An arginine in a helix of the DUF1127 domain-containing protein from Lentibacter was the most distinctive residue of the site, met by both aromatic and acidic side chains of the starting antibody Fv. All structures and effects described here were computed, and none was confirmed by experiment.

Target sequence: MVNTMNYVVSTTSGALNDAIAELVGKAVSLVSNAAEAFALKREYRKTVSELSSLSGRELADLGLNRSSIHAAAFEAVYG

Starting Fv: VH: QVQLVQSGAEVKKPGASVKVSCKAFGYTFTDYAMHWVRQAPGQGLEWVGWIYDVDDLYNYAQKFQGRVTMTRDTSISTAYMELSRLRSDDTAVYYCAREYNGADLFDIWGQGTMVTVSS VL: DIQMTQSPSSVSASVGDRVTIACRASESIGNYLNWYQQRPGKAPQLLIYAASTLQSGVPSRFSGSGSGTDFTLTINSLQPEDFATYYCQQNGRSPLTFGGGTKLEIK

A model of the two together, with the target as the first chain:
């Protein structure tokens, strides 16, 4: 007599492990995406701060003015 | 007529905070950075920093980092400078000044606000 | 930071005199040098920008010269309203810095 209980238990254990692995992968990706977004936003704010520390003349040497600081920082970080 | 009108004189104790206002008239407030410059009695001029745009672009002189906060309310064309943890050597007249042409030079000044810090 | 040195710190002069005020930068600032006049009890007023360009409404008896590190404000034929304190200010590099001022007094 073939023991179908062992087959069902083995199949159920494999499917449960696959479902757990998929859930863990989605959680890791979600955390990684959030960490990347946070790092990019921090880099953006740092770039804005650095450009804001320049004089009007120093900004002009870069082809910028105060009204273009946000756009320049966005392009540099997210570009 | 283009002008800047500042809030009245303040007397504060050491350790307190002060918030000075500067209301702009006669020009498009959001087109220009607003600078703050102070002058201790009988002394010269000292640059404090600037603020620009609704997203609070700003830069402060290193001496004031951590103690000064510049803000503005564009709906009433008003800039603010708040200085915290006041000491006696913060006693000065505080001016707001409009930056002209993005060039860090000041064509319009407020009348000044005397802040006196004493025990 | 760029240090701005003015000399003299004060000067006494008579109406009709010619006065020259010096300003020196600790590093080259090209022509990024401005002059302000501050009358007693008043806010500063812009006189000259870009070392030598008179602000609108400033009398022609005021002139500025220099570039690099050495700058001069000259007032020809002093008038009673010219007795004030004069400040140079560099706008070539942040942080913005002012000279210590030159007080022009009536003799």
């Amino acid at each position: 007599m073939v023991n179908t209980m062992n087959y069902v238990v083995s199949t159920t254990s494999g499917a449960l492990n696959d479902a757990i692995a998929e859930l863990v992968g989605k959680a890791v990706s979600l955390v990684s995406n959030a960490a990347e977004a946070f790092a990019l936003k921090r880099e953006y704010r740092k770039t804005v701060s650095e450009l804001s520390s320049l004089s009007g003349r120093e900004l002009a040497d870069l082809g910028l003015n105060r009204s273009s600081i946000h756009a320049a920082a966005f392009e540099a970080v997210y570009g | 007529q283009v002008q800047l009108v500042q809030s009245g004189a303040e007397v504060k104790k050491p350790g307190a905070s002060v918030k000075v206002s500067c209301k702009a008239f006669g020009y498009t407030f959001t087109d220009y950075a607003m600078h703050w410059v102070r002058q201790a009695p009988g002394q010269g001029l000292e640059w404090v920093g600037w603020i620009y745009d609704v997203d609070d672009l700003y830069n402060y002189a290193q001496k004031f980092q951590g103690r000064v906060t510049m803000t503005r309310d564009t709906s009433i064309s008003t800039a603010y400078m708040e200085l915290s943890r006041l000491r006696s050597d913060d006693t000065a007249v505080y001016y707001c000044a409009r930056e002209y042409n993005g060039a860090d030079l000041f064509d319009i000044w407020g009348q000044g606000t005397m802040v006196t810090v004493s025990s | 930071d760029i240090q701005m040195t003015q000399s003299p710190s004060s000067v006494s002069a008579s109406v009709g005199d010619r006065v020259t005020i010096a300003c020196r930068a600790s590093e080259s600032i090209g022509n990024y040098l401005n002059w302000y006049q501050q009358r007693p009890g008043k806010a500063p007023q812009l006189l000259i920008y870009a070392a030598s360009t008179l602000q609108s409404g400033v009398p022609s008896r005021f002139s500025g010269s220099g570039s690099g590190t050495d700058f001069t404000l000259t007032i020809n034929s002093l008038q009673p309203e010219d007795f004030a304190t004069y400040y140079c200010q560099q706008n070539g590099r942040s942080p913005l810095t002012f000279g210590g001022g030159t007080k022009l007094e009536i003799k």

Numbering is sequential along each chain. The arginine, target R66, lay against heavy-chain W50 and Y52 and formed salt bridges with heavy-chain E99 and D104.

The first mutant carried light-chain G92Y, at a glycine whose backbone hydrogen-bonded to target S55 and R57. The swap was predicted to improve binding, and this mutant became the working design. Tyrosine kept those bonds and added packing against R57, which probably outweighed the loss of light-chain S94's contacts.

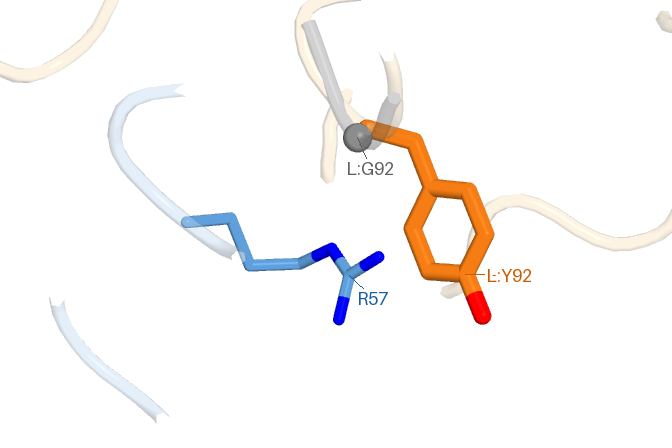
Light-chain G92Y beside target R57, with the old side chain gray, the new one orange and the target blue. Throughout, dashed lines are the polar contacts of just the one model drawn; a bond that most other predictions lack is treated as absent in the text.

Heavy-chain A33M enlarged a residue that only grazed target R66. It was predicted to impair binding severely. Methionine packed against R66 while heavy-chain Y52 lost that contact, suggesting that the added bulk disturbed the arginine's seat.

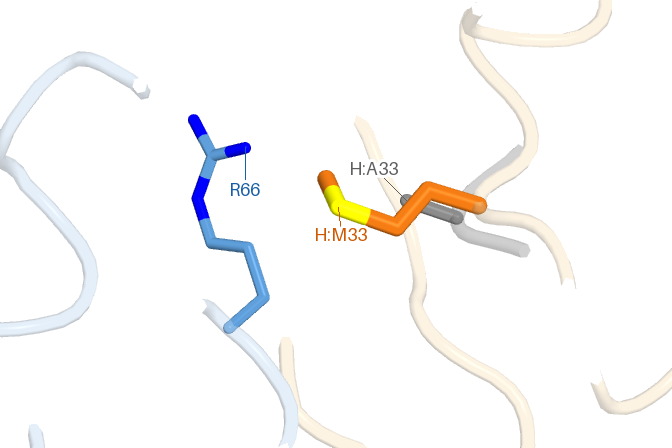
Heavy-chain A33M with target R66.

In heavy-chain Y32H/D56G/L57I/G102D, Y32 had made no steady contact, D56 had hydrogen-bonded to target H70, L57 had rested on target I69 and H70, and G102 had brushed target G56. The combination was predicted to improve binding and was carried forward. On the heavy chain, I57 kept the leucine's contacts, the G56 backbone bonded to target S52, D102 packed on target N65 and R66, and D53 took over bonding to H70. No swap could be credited alone.

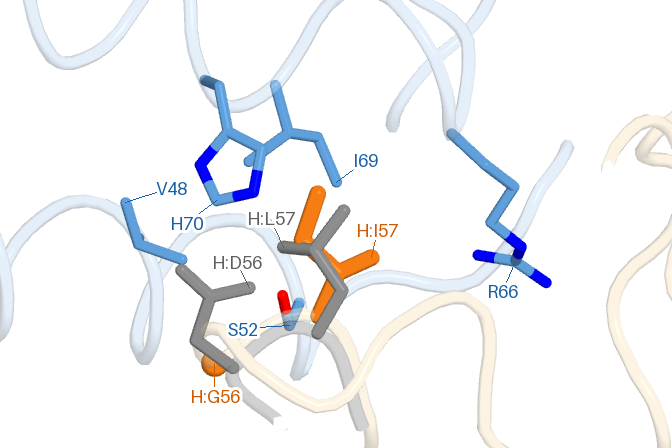
Heavy-chain L57I and D56G with target V48, S52, R66, I69 and H70.

Heavy-chain V54D/E99D replaced a valine without steady contacts and shortened an acid paired with target R66. Binding was predicted to improve, and both swaps entered the working design. D99 kept the salt bridge and D54 still lacked a steady partner, but heavy-chain D55 now engaged target R45 and heavy-chain I57 reached R66. The loops may have settled more closely, though neither swap was tested separately.

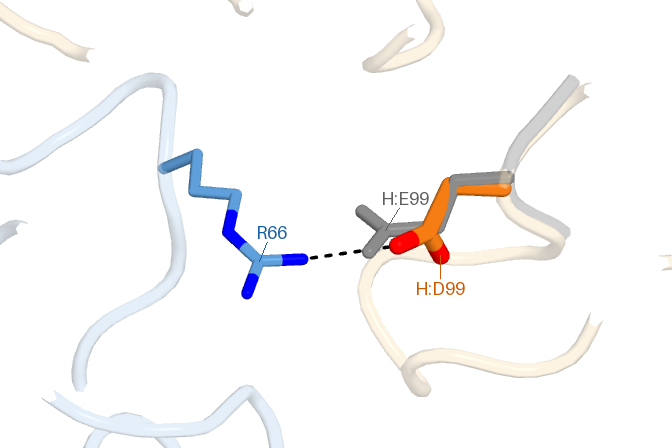
Heavy-chain E99D with target R66.

Heavy-chain Y52P removed a ring that lay against target R66 and S67. The prediction was for greatly impaired binding, and the complex could not be modelled with confidence. Lost aromatic packing was a likely cause, perhaps compounded by proline's constraint on the backbone.

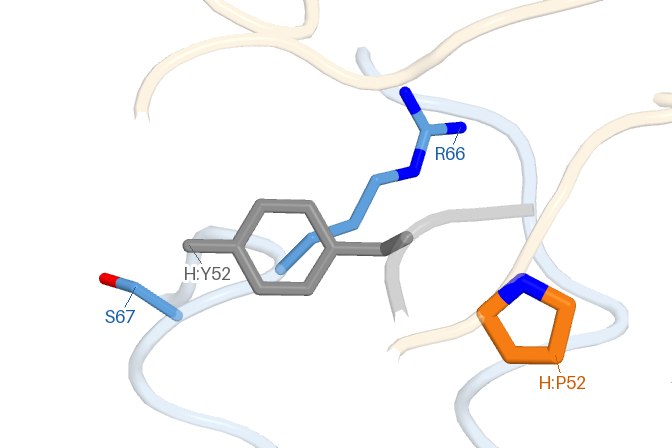
Heavy-chain Y52P laid onto the earlier pose, with target R66 and S67.

Heavy-chain G56D/D102N altered the glycine bonded to target S52 and an aspartate that by now touched target N65 and held R66 through a salt bridge and a hydrogen bond. This mutant was predicted to impair binding. N102 stayed on R66 without the salt bridge, while D56 met target V48 and H70 instead of S52. Heavy-chain D53 and D55 lost their bonds to target H70 and R45, respectively, so a side chain at position 56 may have rearranged that loop.

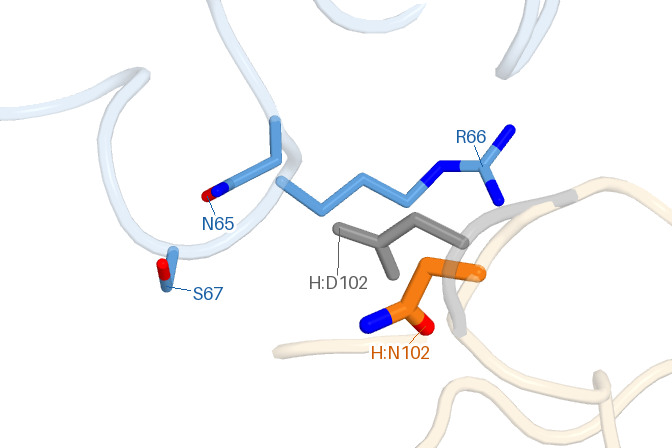
Heavy-chain D102N with target N65, R66 and S67.

Heavy-chain Y52T was paired with light-chain R93H, replacing the ring on target R66 and S67 and an arginine that skimmed target S55 and E58. Together they were predicted to impair binding. H93 hydrogen-bonded to E58, but T52 made no steady contact, and heavy-chain D53 and D55 again lost their bonds. The missing ring was the likelier cause, although the pairing left this open.

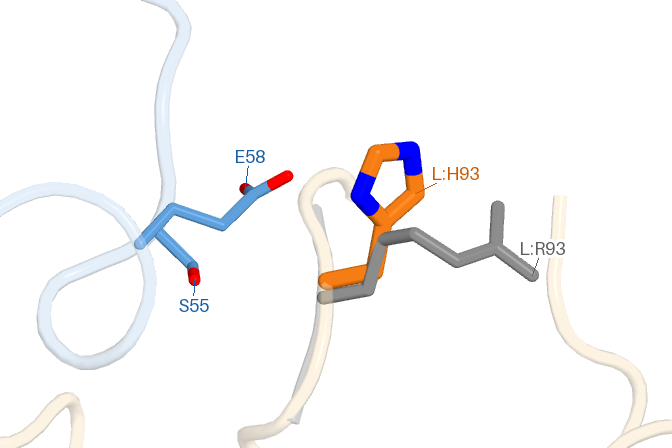
Light-chain R93H with target S55 and E58.

Light-chain Y32N replaced a tyrosine packed against target R57. Predicted binding was essentially unchanged, and the working design kept tyrosine. Asparagine scarcely reached R57, so this ring apparently contributed little.

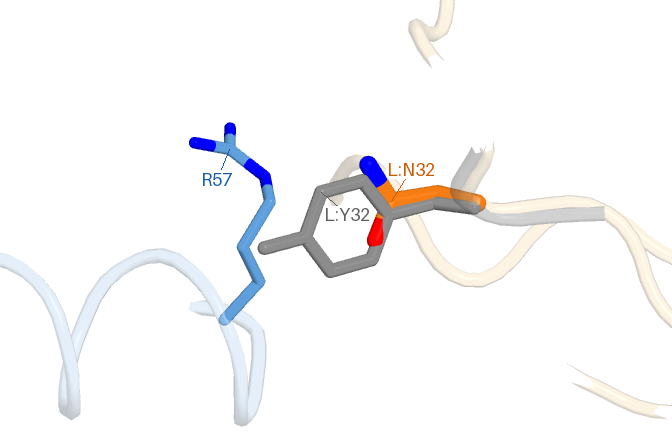
Light-chain Y32N with target R57.

Heavy-chain I57A trimmed a side chain resting on target R66, I69 and H70. It was predicted to leave binding about the same and was not adopted. Alanine made only glancing contacts, and heavy-chain D55 let go of target R45. New packing by heavy-chain D53 on H70 and light-chain S94 on target S55 may have compensated.

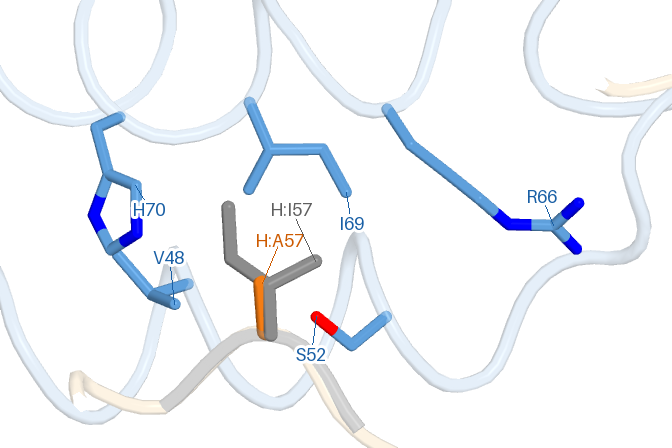
Heavy-chain I57A with target V48, S52, R66, I69 and H70.

Heavy-chain Y52E put an acid in place of the ring on target R66 and S67. The swap was predicted to impair binding. Glutamate touched R66 without forming a salt bridge and lost S67, while heavy-chain I57 slipped off R66. Opposite charge seemed a poor substitute for a broad aromatic surface here.

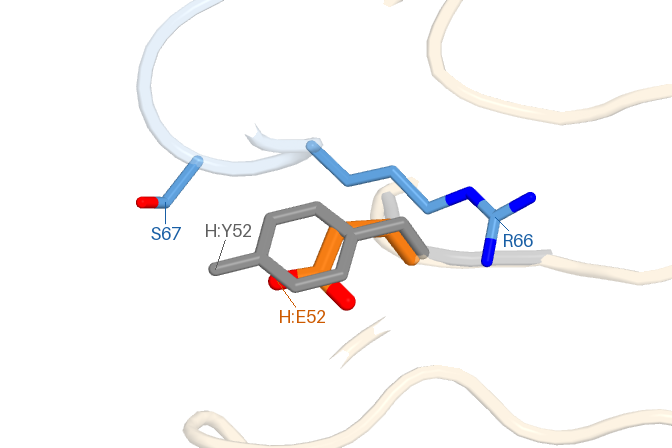
Heavy-chain Y52E with target R66 and S67.

Heavy-chain I57Q introduced an amide where isoleucine met target R66, I69 and H70. Impaired binding was predicted. Glutamine hydrogen-bonded to H70 and the R66 backbone, but heavy-chain G56 lost its bond to target S52. Since alanine had been tolerated, the cost probably lay in accommodating a longer, polar side chain.

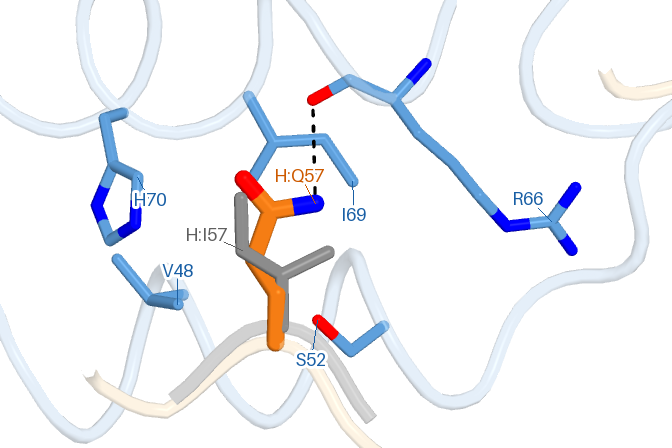
Heavy-chain I57Q with target V48, S52, R66, I69 and H70.

Heavy-chain W50R/D53M changed the tryptophan lying on target S52 and R66 and the aspartate bonded to target H70. The pair was predicted to impair binding sharply, and no reliable pose emerged. Placing a positive charge beside R66 was plausibly unfavorable, but the share of each swap was unknown.

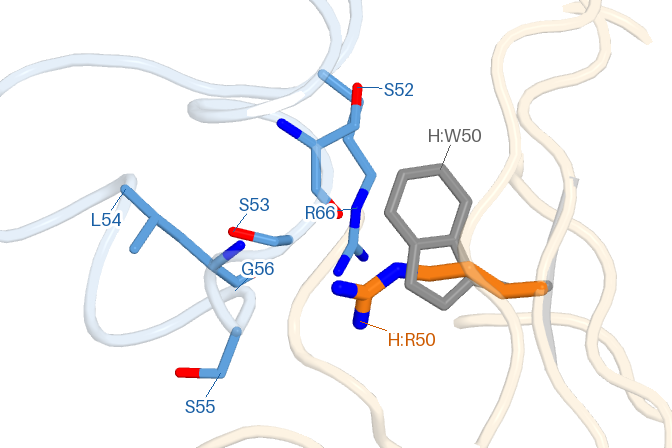
Heavy-chain W50R laid onto the earlier pose, with target S52, S53, L54, S55, G56 and R66.

Another mutant joined heavy-chain Y52G/D55Y/D104T to light-chain Y92W. On the target, Y52 had contacted R66 and S67, D55 had met R45 and H70, D104 had bonded to G56 and R66, and Y92 had held S55 and R57. These swaps were predicted to impair binding greatly. The Fv could not be placed confidently, possibly because R66 lost a ring and an acid at once.

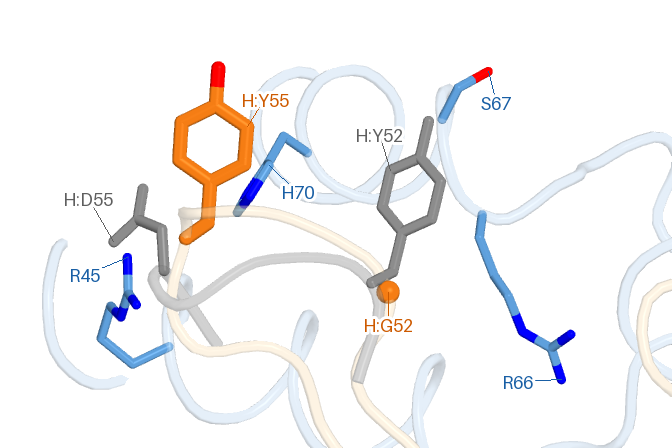
Heavy-chain D55Y and Y52G laid onto the earlier pose, with target R45, R66, S67 and H70.

Heavy-chain D55L/Y58S/D102W/D104L replaced acids paired with target R45 and R66, along with a tyrosine that grazed target S52. Here binding was predicted to be severely impaired, with no dependable pose. Exchanging carboxylates for hydrophobic groups probably left the target arginines short of partners.

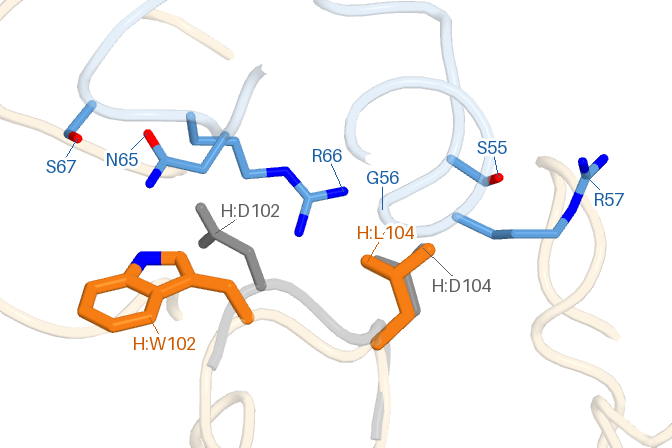
Heavy-chain D102W and D104L laid onto the earlier pose, with target S55, G56, R57, N65, R66 and S67.

Heavy-chain D102N alone neutralized the aspartate that touched target N65 and bridged to R66. Little change in binding was predicted, and the working design retained aspartate. Asparagine merely packed against R66, so this salt bridge appeared dispensable. That pointed to heavy-chain G56D as the main liability in G56D/D102N.

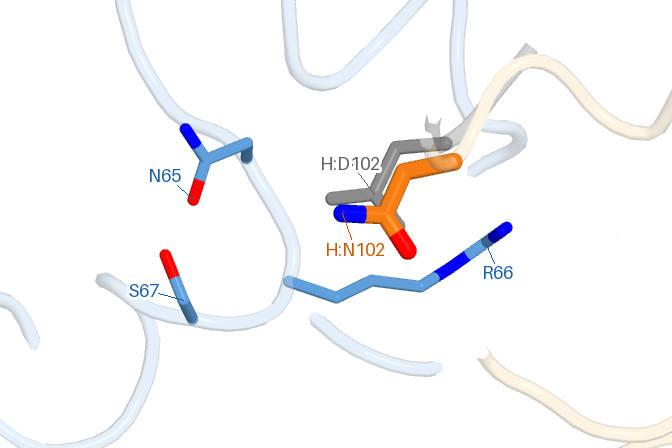
Heavy-chain D102N with target N65, R66 and S67.

Heavy-chain G56D was combined with light-chain Y32D/Y92E/R93H. The glycine had bonded to target S52, both tyrosines had lain against target R57, and the arginine had brushed target S55 and E58. The mutant was predicted to impair binding heavily. Light-chain D32 gained a salt bridge to R57 and H93 bonded to E58, but E92 lost R57, and heavy-chain D53 and D55 lost their bonds. The new polar pairs apparently could not offset the loss of heavy-chain G56 and light-chain Y92.

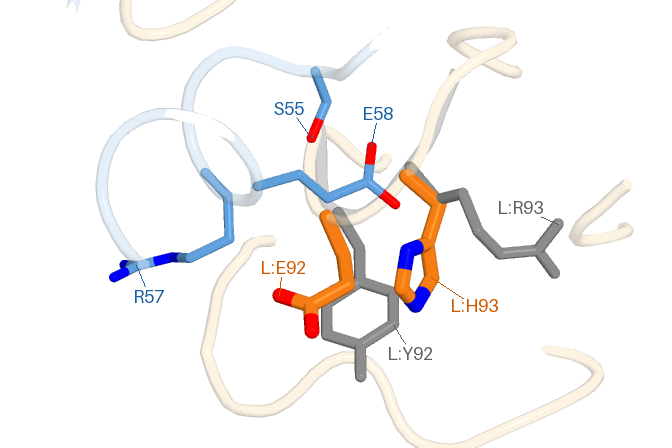
Light-chain Y92E and R93H with target S55, R57 and E58.

The best design overall carried heavy-chain Y32H/V54D/D56G/L57I/E99D/G102D and light-chain G92Y. It was predicted to bind far better than the starting Fv, with a confidently modelled interface.

Final Fv: VH: QVQLVQSGAEVKKPGASVKVSCKAFGYTFTDHAMHWVRQAPGQGLEWVGWIYDDDGIYNYAQKFQGRVTMTRDTSISTAYMELSRLRSDDTAVYYCARDYNDADLFDIWGQGTMVTVSS VL: DIQMTQSPSSVSASVGDRVTIACRASESIGNYLNWYQQRPGKAPQLLIYAASTLQSGVPSRFSGSGSGTDFTLTINSLQPEDFATYYCQQNYRSPLTFGGGTKLEIK

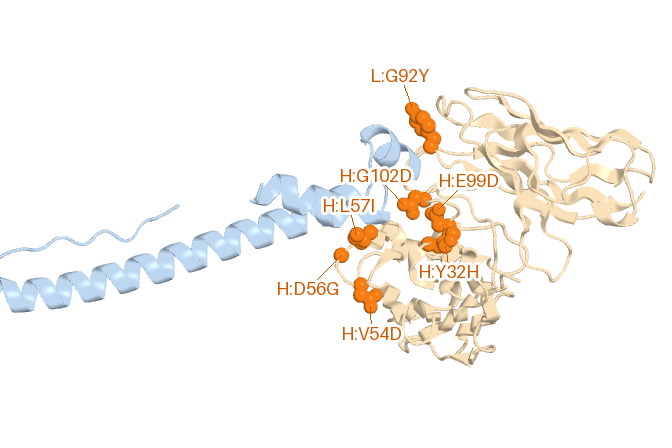
The final complex, with the target pale blue, the binder pale orange and side chains that differ from the start as orange spheres.

The predictions favored a binder that surrounded target R66 with aromatic rings at heavy-chain 50 and 52 and acids at heavy-chain 99 and 104. Of these, Y52 had the most direct support, since the others were changed only in combination. They also favored tyrosine at light-chain 92 against target R57, a small residue at heavy-chain 33, glycine at heavy-chain 56, and a nonpolar side chain at heavy-chain 57 near target I69 and H70. The charge at heavy-chain 102 and the ring at light-chain 32 each appeared optional. The predictions argued against crowding R66, stripping away its aromatic partners or several acids together, and trading nonpolar packing for polar groups simply because they could add hydrogen bonds or salt bridges.